A binder for this site on the bacterial ribosome maturation factor RimM had to solve a problem of mixed chemistry. The target's strands displayed leucines, isoleucines and a phenylalanine, which are best shielded from water. Among and around them lay lysines, arginines and aspartates, which are costly to bury without a partner. All structures and binding effects described here were computed, not measured in a laboratory.

The target sequence was: MSEIDVDARLIGIIGKPHGVKGEVIVTLLTDYPNTIKRGNILFFDEKCTRKAEVENIKRLKTKKAAGFLIIKFKGIDNKNNAESFKGINVYRDIRNSPLLKENQYWSDDLIDCSVYTKECIFIGKIKDVEKLVANDNLVVEIESKHYISGNIKNNILYIPATGDYIENIDLKCRKVILKKIPEYI

The starting design, a 64-residue minibinder, was: SSVEEELGIRVIRITFIDPEGREQRIYIIFERNDDGDWDVYILLLLMDPNGDGKLQERIDFILN

In the starting model, the binder's first helix lay against the target's Leu60, Phe68 and Ile70. Its strands covered the target's Ile13, Ile25, Thr27 and Leu29 and formed salt bridges to the target's Asp31 and Lys86. Each trial made one mutation in the template, meaning the best design so far, and was compared with it.

Trial 1 made E57I in the binder's fourth strand, where Glu57 had no lasting contact with the target. The predicted effect on binding was a loss. The variant could not be placed reliably on RimM, so the contacts offered no explanation, and the starting design remained the template.

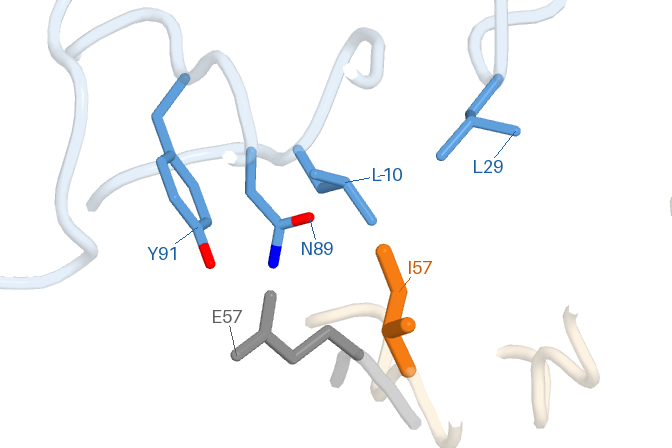
E57I is shown near the target's Leu10, Leu29, Asn89 and Tyr91, with the old side chain gray, the new one orange and target residues blue. Dashes in these pictures mark polar contacts in a single prediction; the text follows the consensus of the predictions, so the two can differ.

Trial 2 made Y27P in the second strand, where the binder's Tyr27 rested against the target's Leu29. The variant's modelled grip was far looser than before. No dependable binding arrangement emerged. Proline lacks a backbone NH and fits poorly within a sheet, so it may have disturbed the strand as well as removing the aromatic ring.

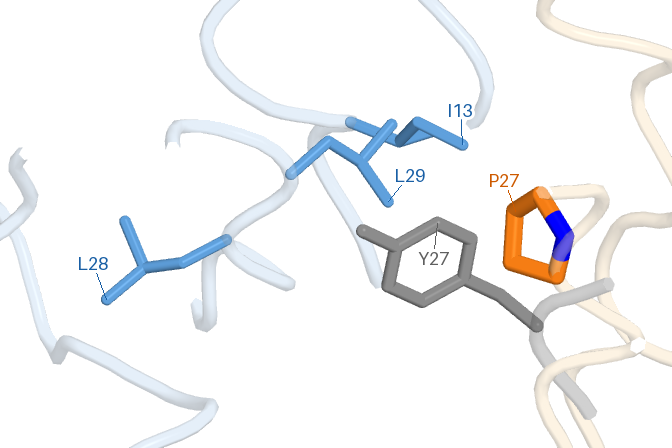
Y27P is shown with the target's Ile13, Leu28 and Leu29.

Trial 3 made E31M in the same strand. The binder's Glu31 lay against the target's Gly15 and Lys16, hydrogen-bonded to the Lys16 backbone and formed a salt bridge with Lys86. With E31M, the complex was predicted to be much more loosely bound, and its geometry became uncertain. Methionine has no carboxylate, and losing those polar links probably mattered in this template.

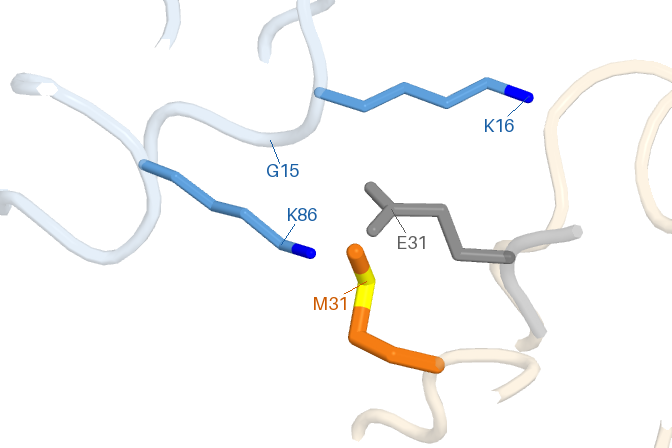
E31M is shown with the target's Gly15, Lys16 and Lys86.

Trial 4 made Y41W in the third strand, where the binder's Tyr41 only grazed the target's Lys86. The computed result was a large gain, and Y41W became the template. Trp41 lay against the target's Gly15, Lys86 and Gly87. Glycines leave the backbone exposed, and the broad indole probably covered that surface better than tyrosine could. The binder also shifted, which may have contributed. Its Val3 reached the target's Thr62 and Phe68, and its Leu7 traded the target's Ile70 for Ile25, while its Gly8 lost a backbone hydrogen bond to the target's Lys16.

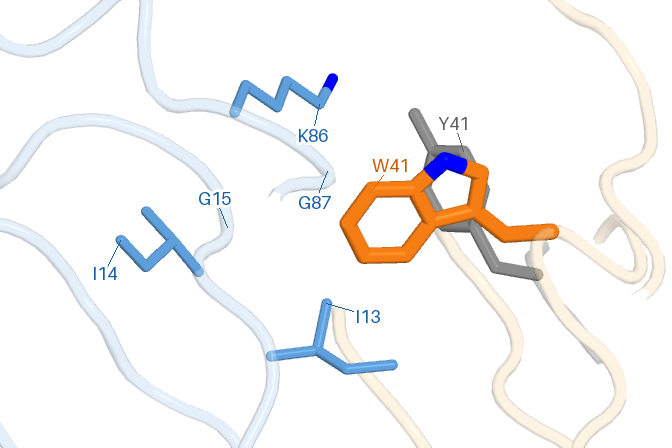
Y41W is shown with the target's Ile13, Ile14, Gly15, Lys86 and Gly87.

Trial 5 made V11E in the first strand, where the binder's Val11 touched the target's Phe68. The variant's expected grip was looser than the template's. Glu11 still met Phe68, but the binder's Val3 and Glu4 lost that ring, despite some new contacts elsewhere. The longer side chain may have unsettled the fit around Phe68, and its charge found no partner.

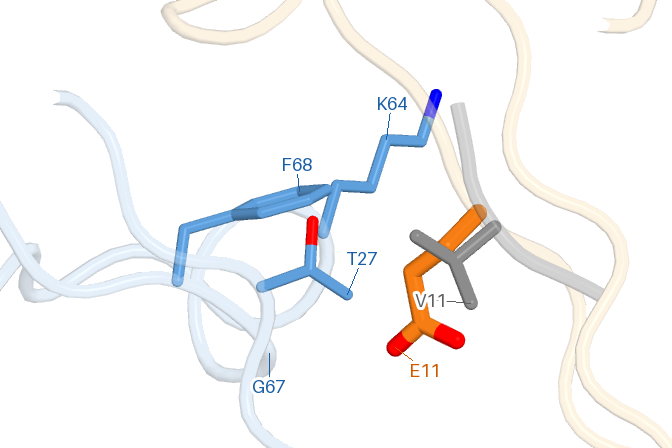
V11E is shown with the target's Thr27, Lys64, Gly67 and Phe68.

Trial 6 made E23R in the second strand, where the binder's Glu23 had no persistent target contact. With E23R, the modelled complex seemed far more loosely bound. Arg23 did form a salt bridge with the target's Asp31, but the binder moved, losing contact between its Leu44 and the target's Ile13 and between its Asp52 and the target's Tyr32. An exposed ion pair is often worth little, and this one apparently did not compensate for the rearrangement.

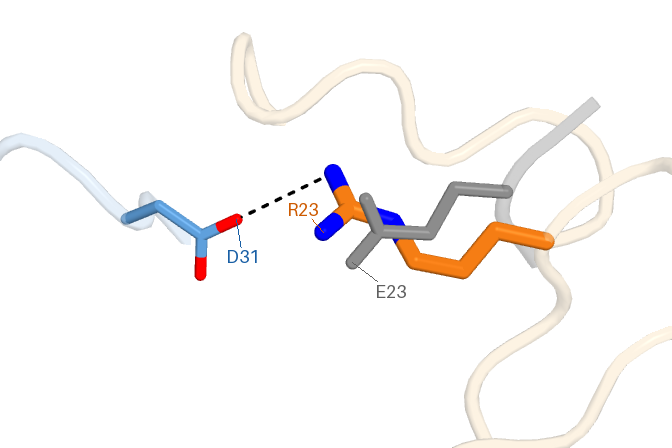
E23R is shown with the target's Asp31.

Trial 7 made E31L, at a point when the binder's Glu31 formed a salt bridge with the target's Lys86. The prediction was a large loss, and the variant had no well-defined position on the target. As with methionine, removing the charge paired with Lys86 was a plausible cause. The template still carried Y41W alone.

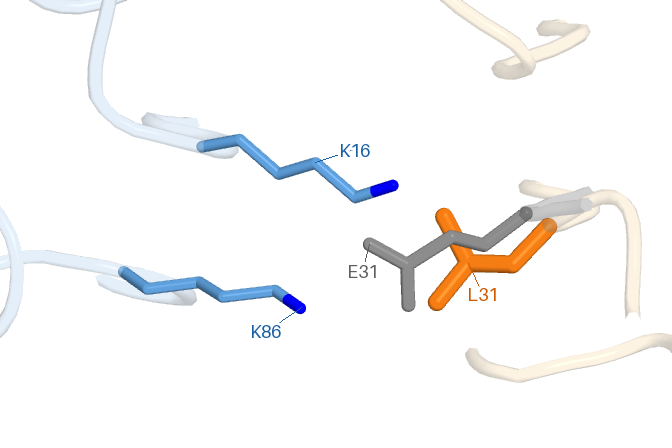
E31L is shown with the target's Lys16 and Lys86, the variant laid onto the earlier design's pose.

Trial 8 made G8Q in the loop after the first helix, where the binder's Gly8 no longer touched the target consistently. The variant's computed grip was much looser than before. Its placement was too uncertain to reveal a cause. Glycine can adopt backbone angles that strain other residues, and the turn from helix to strand may have needed that freedom.

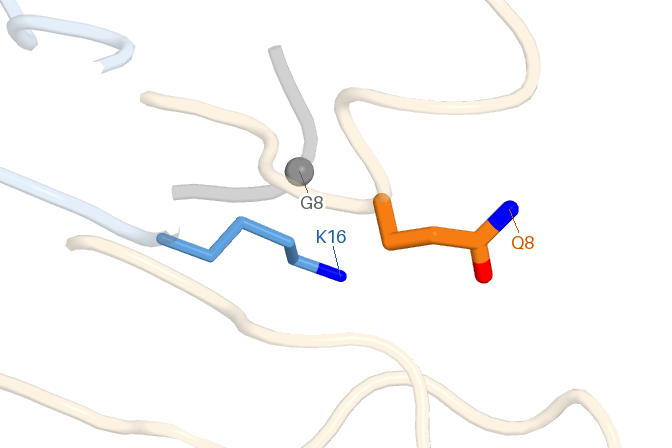
G8Q is shown with the target's Lys16.

Trial 9 made L7E in the first helix, where the binder's Leu7 nestled among the target's Ile25, Leu60 and Phe68. With E in place of L, the complex was predicted to be far more loosely bound, and no trustworthy arrangement was found. A carboxylate in this hydrophobic cluster would probably have shed its water without gaining anything in return.

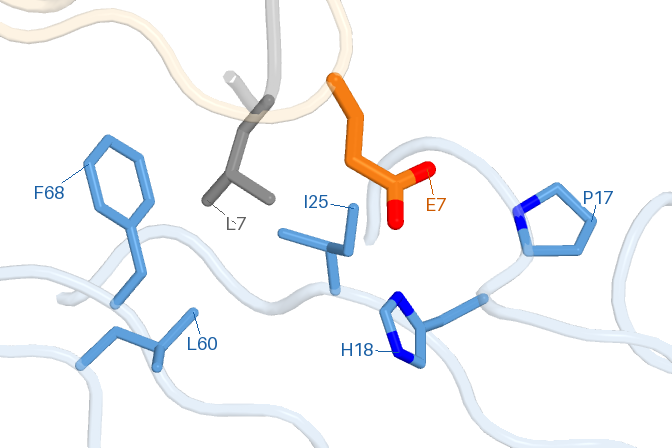
L7E is shown with the target's Pro17, His18, Ile25, Leu60 and Phe68, the variant laid onto the earlier design's pose.

Trial 10 made Y27F. In this template, the binder's Tyr27 both leaned on the target's Leu29 and hydrogen-bonded to its backbone. The modelled outcome was a large loss. Phe27 still touched Leu29, but the binder sat differently on the target. Phenylalanine, like proline, lacks tyrosine's hydroxyl, so that group may have helped to set the binder's orientation.

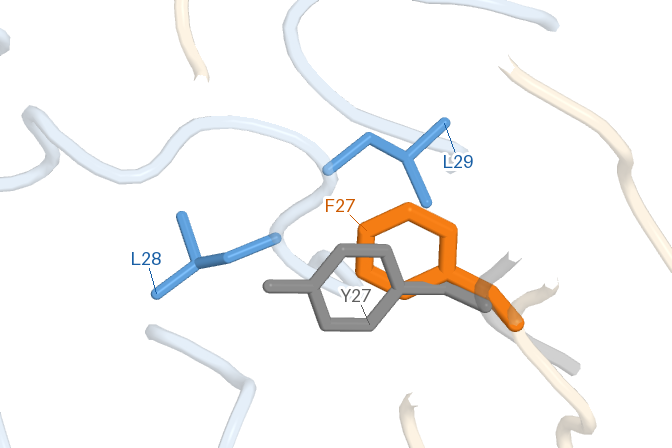
Y27F is shown with the target's Leu28 and Leu29, the old binder laid onto the new pose.

Trial 11 made D48E in the third strand, where the binder's Asp48 had no regular partner on the target. The variant's predicted grip was tighter than before, and Y41W/D48E became the template. Glu48 lay along the target's Arg9 and formed a salt bridge with it, probably because the extra methylene brought the same charge within reach. Elsewhere, the binder's Glu31 regained the target's Gly15 and Lys16 backbone, while its Ile42 and Leu44 left the target's Ile13. The binder's Tyr27 also lost its hydrogen bond, so that bond alone was unlikely to explain the preference for tyrosine.

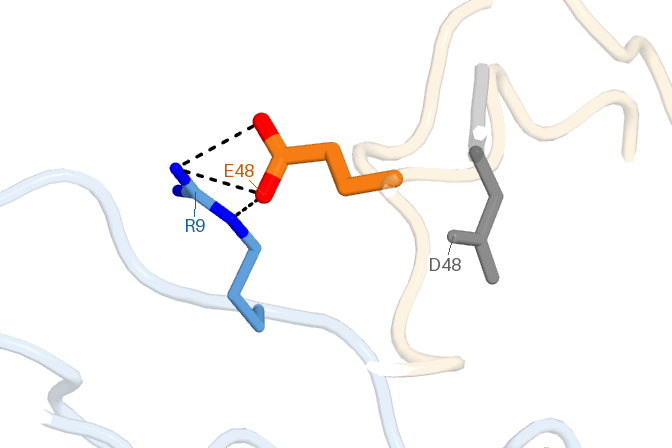
D48E is shown with the target's Arg9, the old binder laid onto the new pose.

Trial 12 made V3E in the first helix, where the binder's Val3 touched the target's Leu60, Thr62 and Phe68. With V3E, the computed complex seemed about as tightly bound, and the template was kept. Glu3 lay against the target's Lys61 instead. Near the start of the helix, it probably had room to keep its charge in water, unlike a glutamate at position 7.

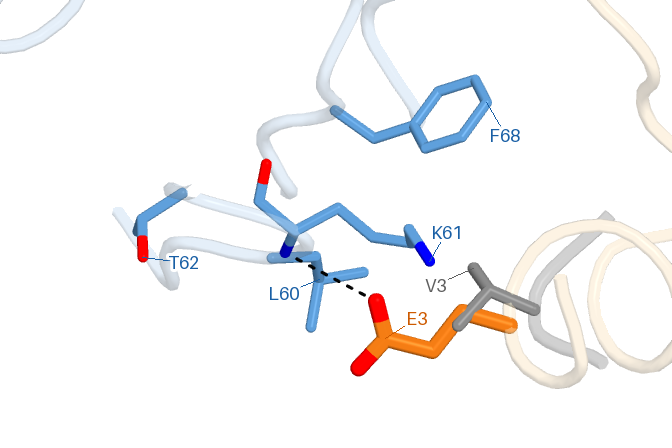
V3E is shown with the target's Leu60, Lys61, Thr62 and Phe68.

Trial 13 made V11L, where the binder's Val11 now touched the target's Thr27, Ala65 and Phe68. The prediction for binding was a loss. Leu11 retained only Thr27. Since both leucine and glutamate fared worse, hydrophobicity alone did not seem sufficient. The site probably suited valine's compact, beta-branched shape, which also favors strands.

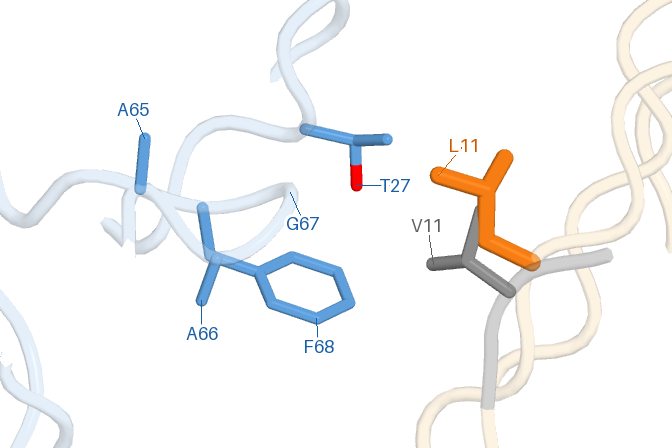
V11L is shown with the target's Thr27, Ala65, Ala66, Gly67 and Phe68.

Trial 14 made L45R in the third strand, where the binder's Leu45 sat against the target's Leu10. The variant's modelled grip was far looser than before. Arg45 kept that contact and added hydrogen bonds to the backbone of the target's Leu10 and Leu29, but the binder's Gly51 lost its backbone hydrogen bond to the target's Thr30. The new bonds probably could not repay the cost of confining a bulky, charged group there.

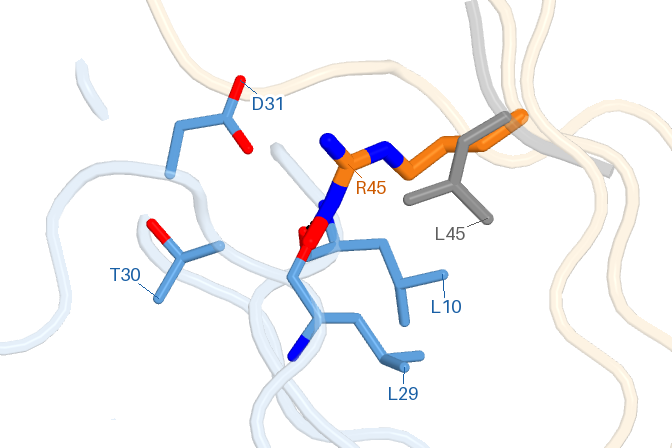
L45R is shown with the target's Leu10, Leu29, Thr30 and Asp31.

Trial 15 made R58K in the fourth strand, where the binder's Arg58 hydrogen-bonded to the target's Asn89 and Gly87 backbone. With R58K, the complex was expected to be about as tightly bound, so the template stood. Lys58 preserved both links and also rested against Asn89, suggesting that either long, basic donor could serve.

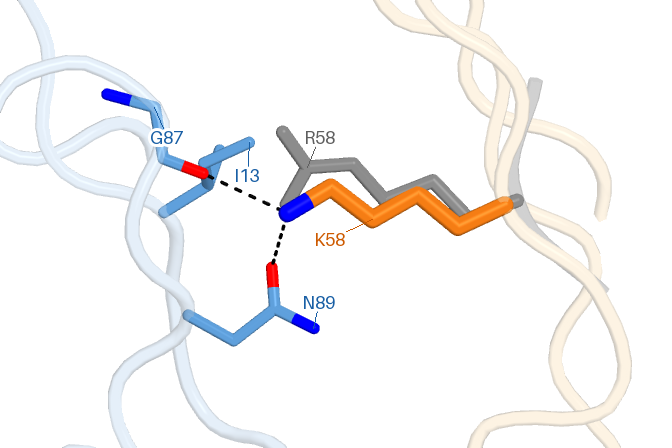
R58K is shown with the target's Ile13, Gly87 and Asn89.

Trial 16 made E31L in the Y41W/D48E template. Here the binder's Glu31 touched the target's Gly15 and Lys16 and hydrogen-bonded to the Lys16 backbone, but had no salt bridge. The computed result was essentially no change, and the mutation was not kept. Leu31 lay against the target's Gly15 and Lys86. The earlier losses at this position had come when Glu31 was paired with Lys86, whereas in this template the binder's Asp39 held that role. This may have made Glu31 dispensable, a reminder that a mutation's effect depends on its background.

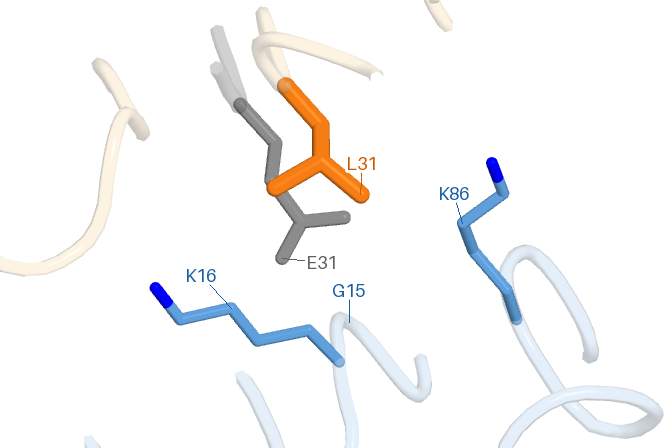
E31L is shown with the target's Gly15, Lys16 and Lys86.

The best design overall was Y41W/D48E, with a confidently modelled interface and far better predicted binding than the start: SSVEEELGIRVIRITFIDPEGREQRIYIIFERNDDGDWDVWILLLLMEPNGDGKLQERIDFILN

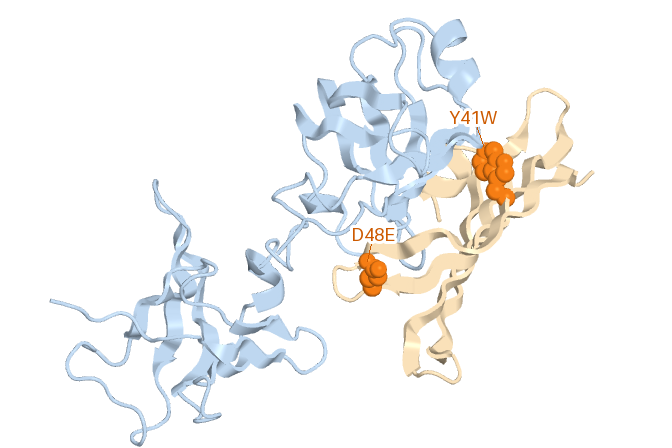
The whole final complex is shown with the target pale blue, the binder pale orange and the side chains that differ from the start as orange spheres.

The predictions favored a binder with a broad aromatic side chain, tryptophan, at position 41, covering the target's Gly15, Lys86 and Gly87. They favored closely fitted hydrophobic residues on the target's nonpolar patches: Leu7 against Ile25 and Phe68, Val11 against Thr27 and Phe68, and Leu45 against Leu10. Binder position 27 preferred tyrosine beside the target's Leu29. Among the charges, the models favored glutamate at position 48, long enough to reach the target's Arg9, and an acidic partner for the target's Lys86. Binder position 58 accepted arginine or lysine, and position 3 valine or glutamate.

The predictions argued against charge at binder positions 7, 11 and 45, a larger side chain at 11, and proline or phenylalanine at 27. They also favored keeping the binder's Gly8, Glu23 and Glu57, although none had a lasting target contact when tested. New salt bridges and hydrogen bonds were not sufficient in themselves, and appeared to help only when the surrounding interface could accommodate them.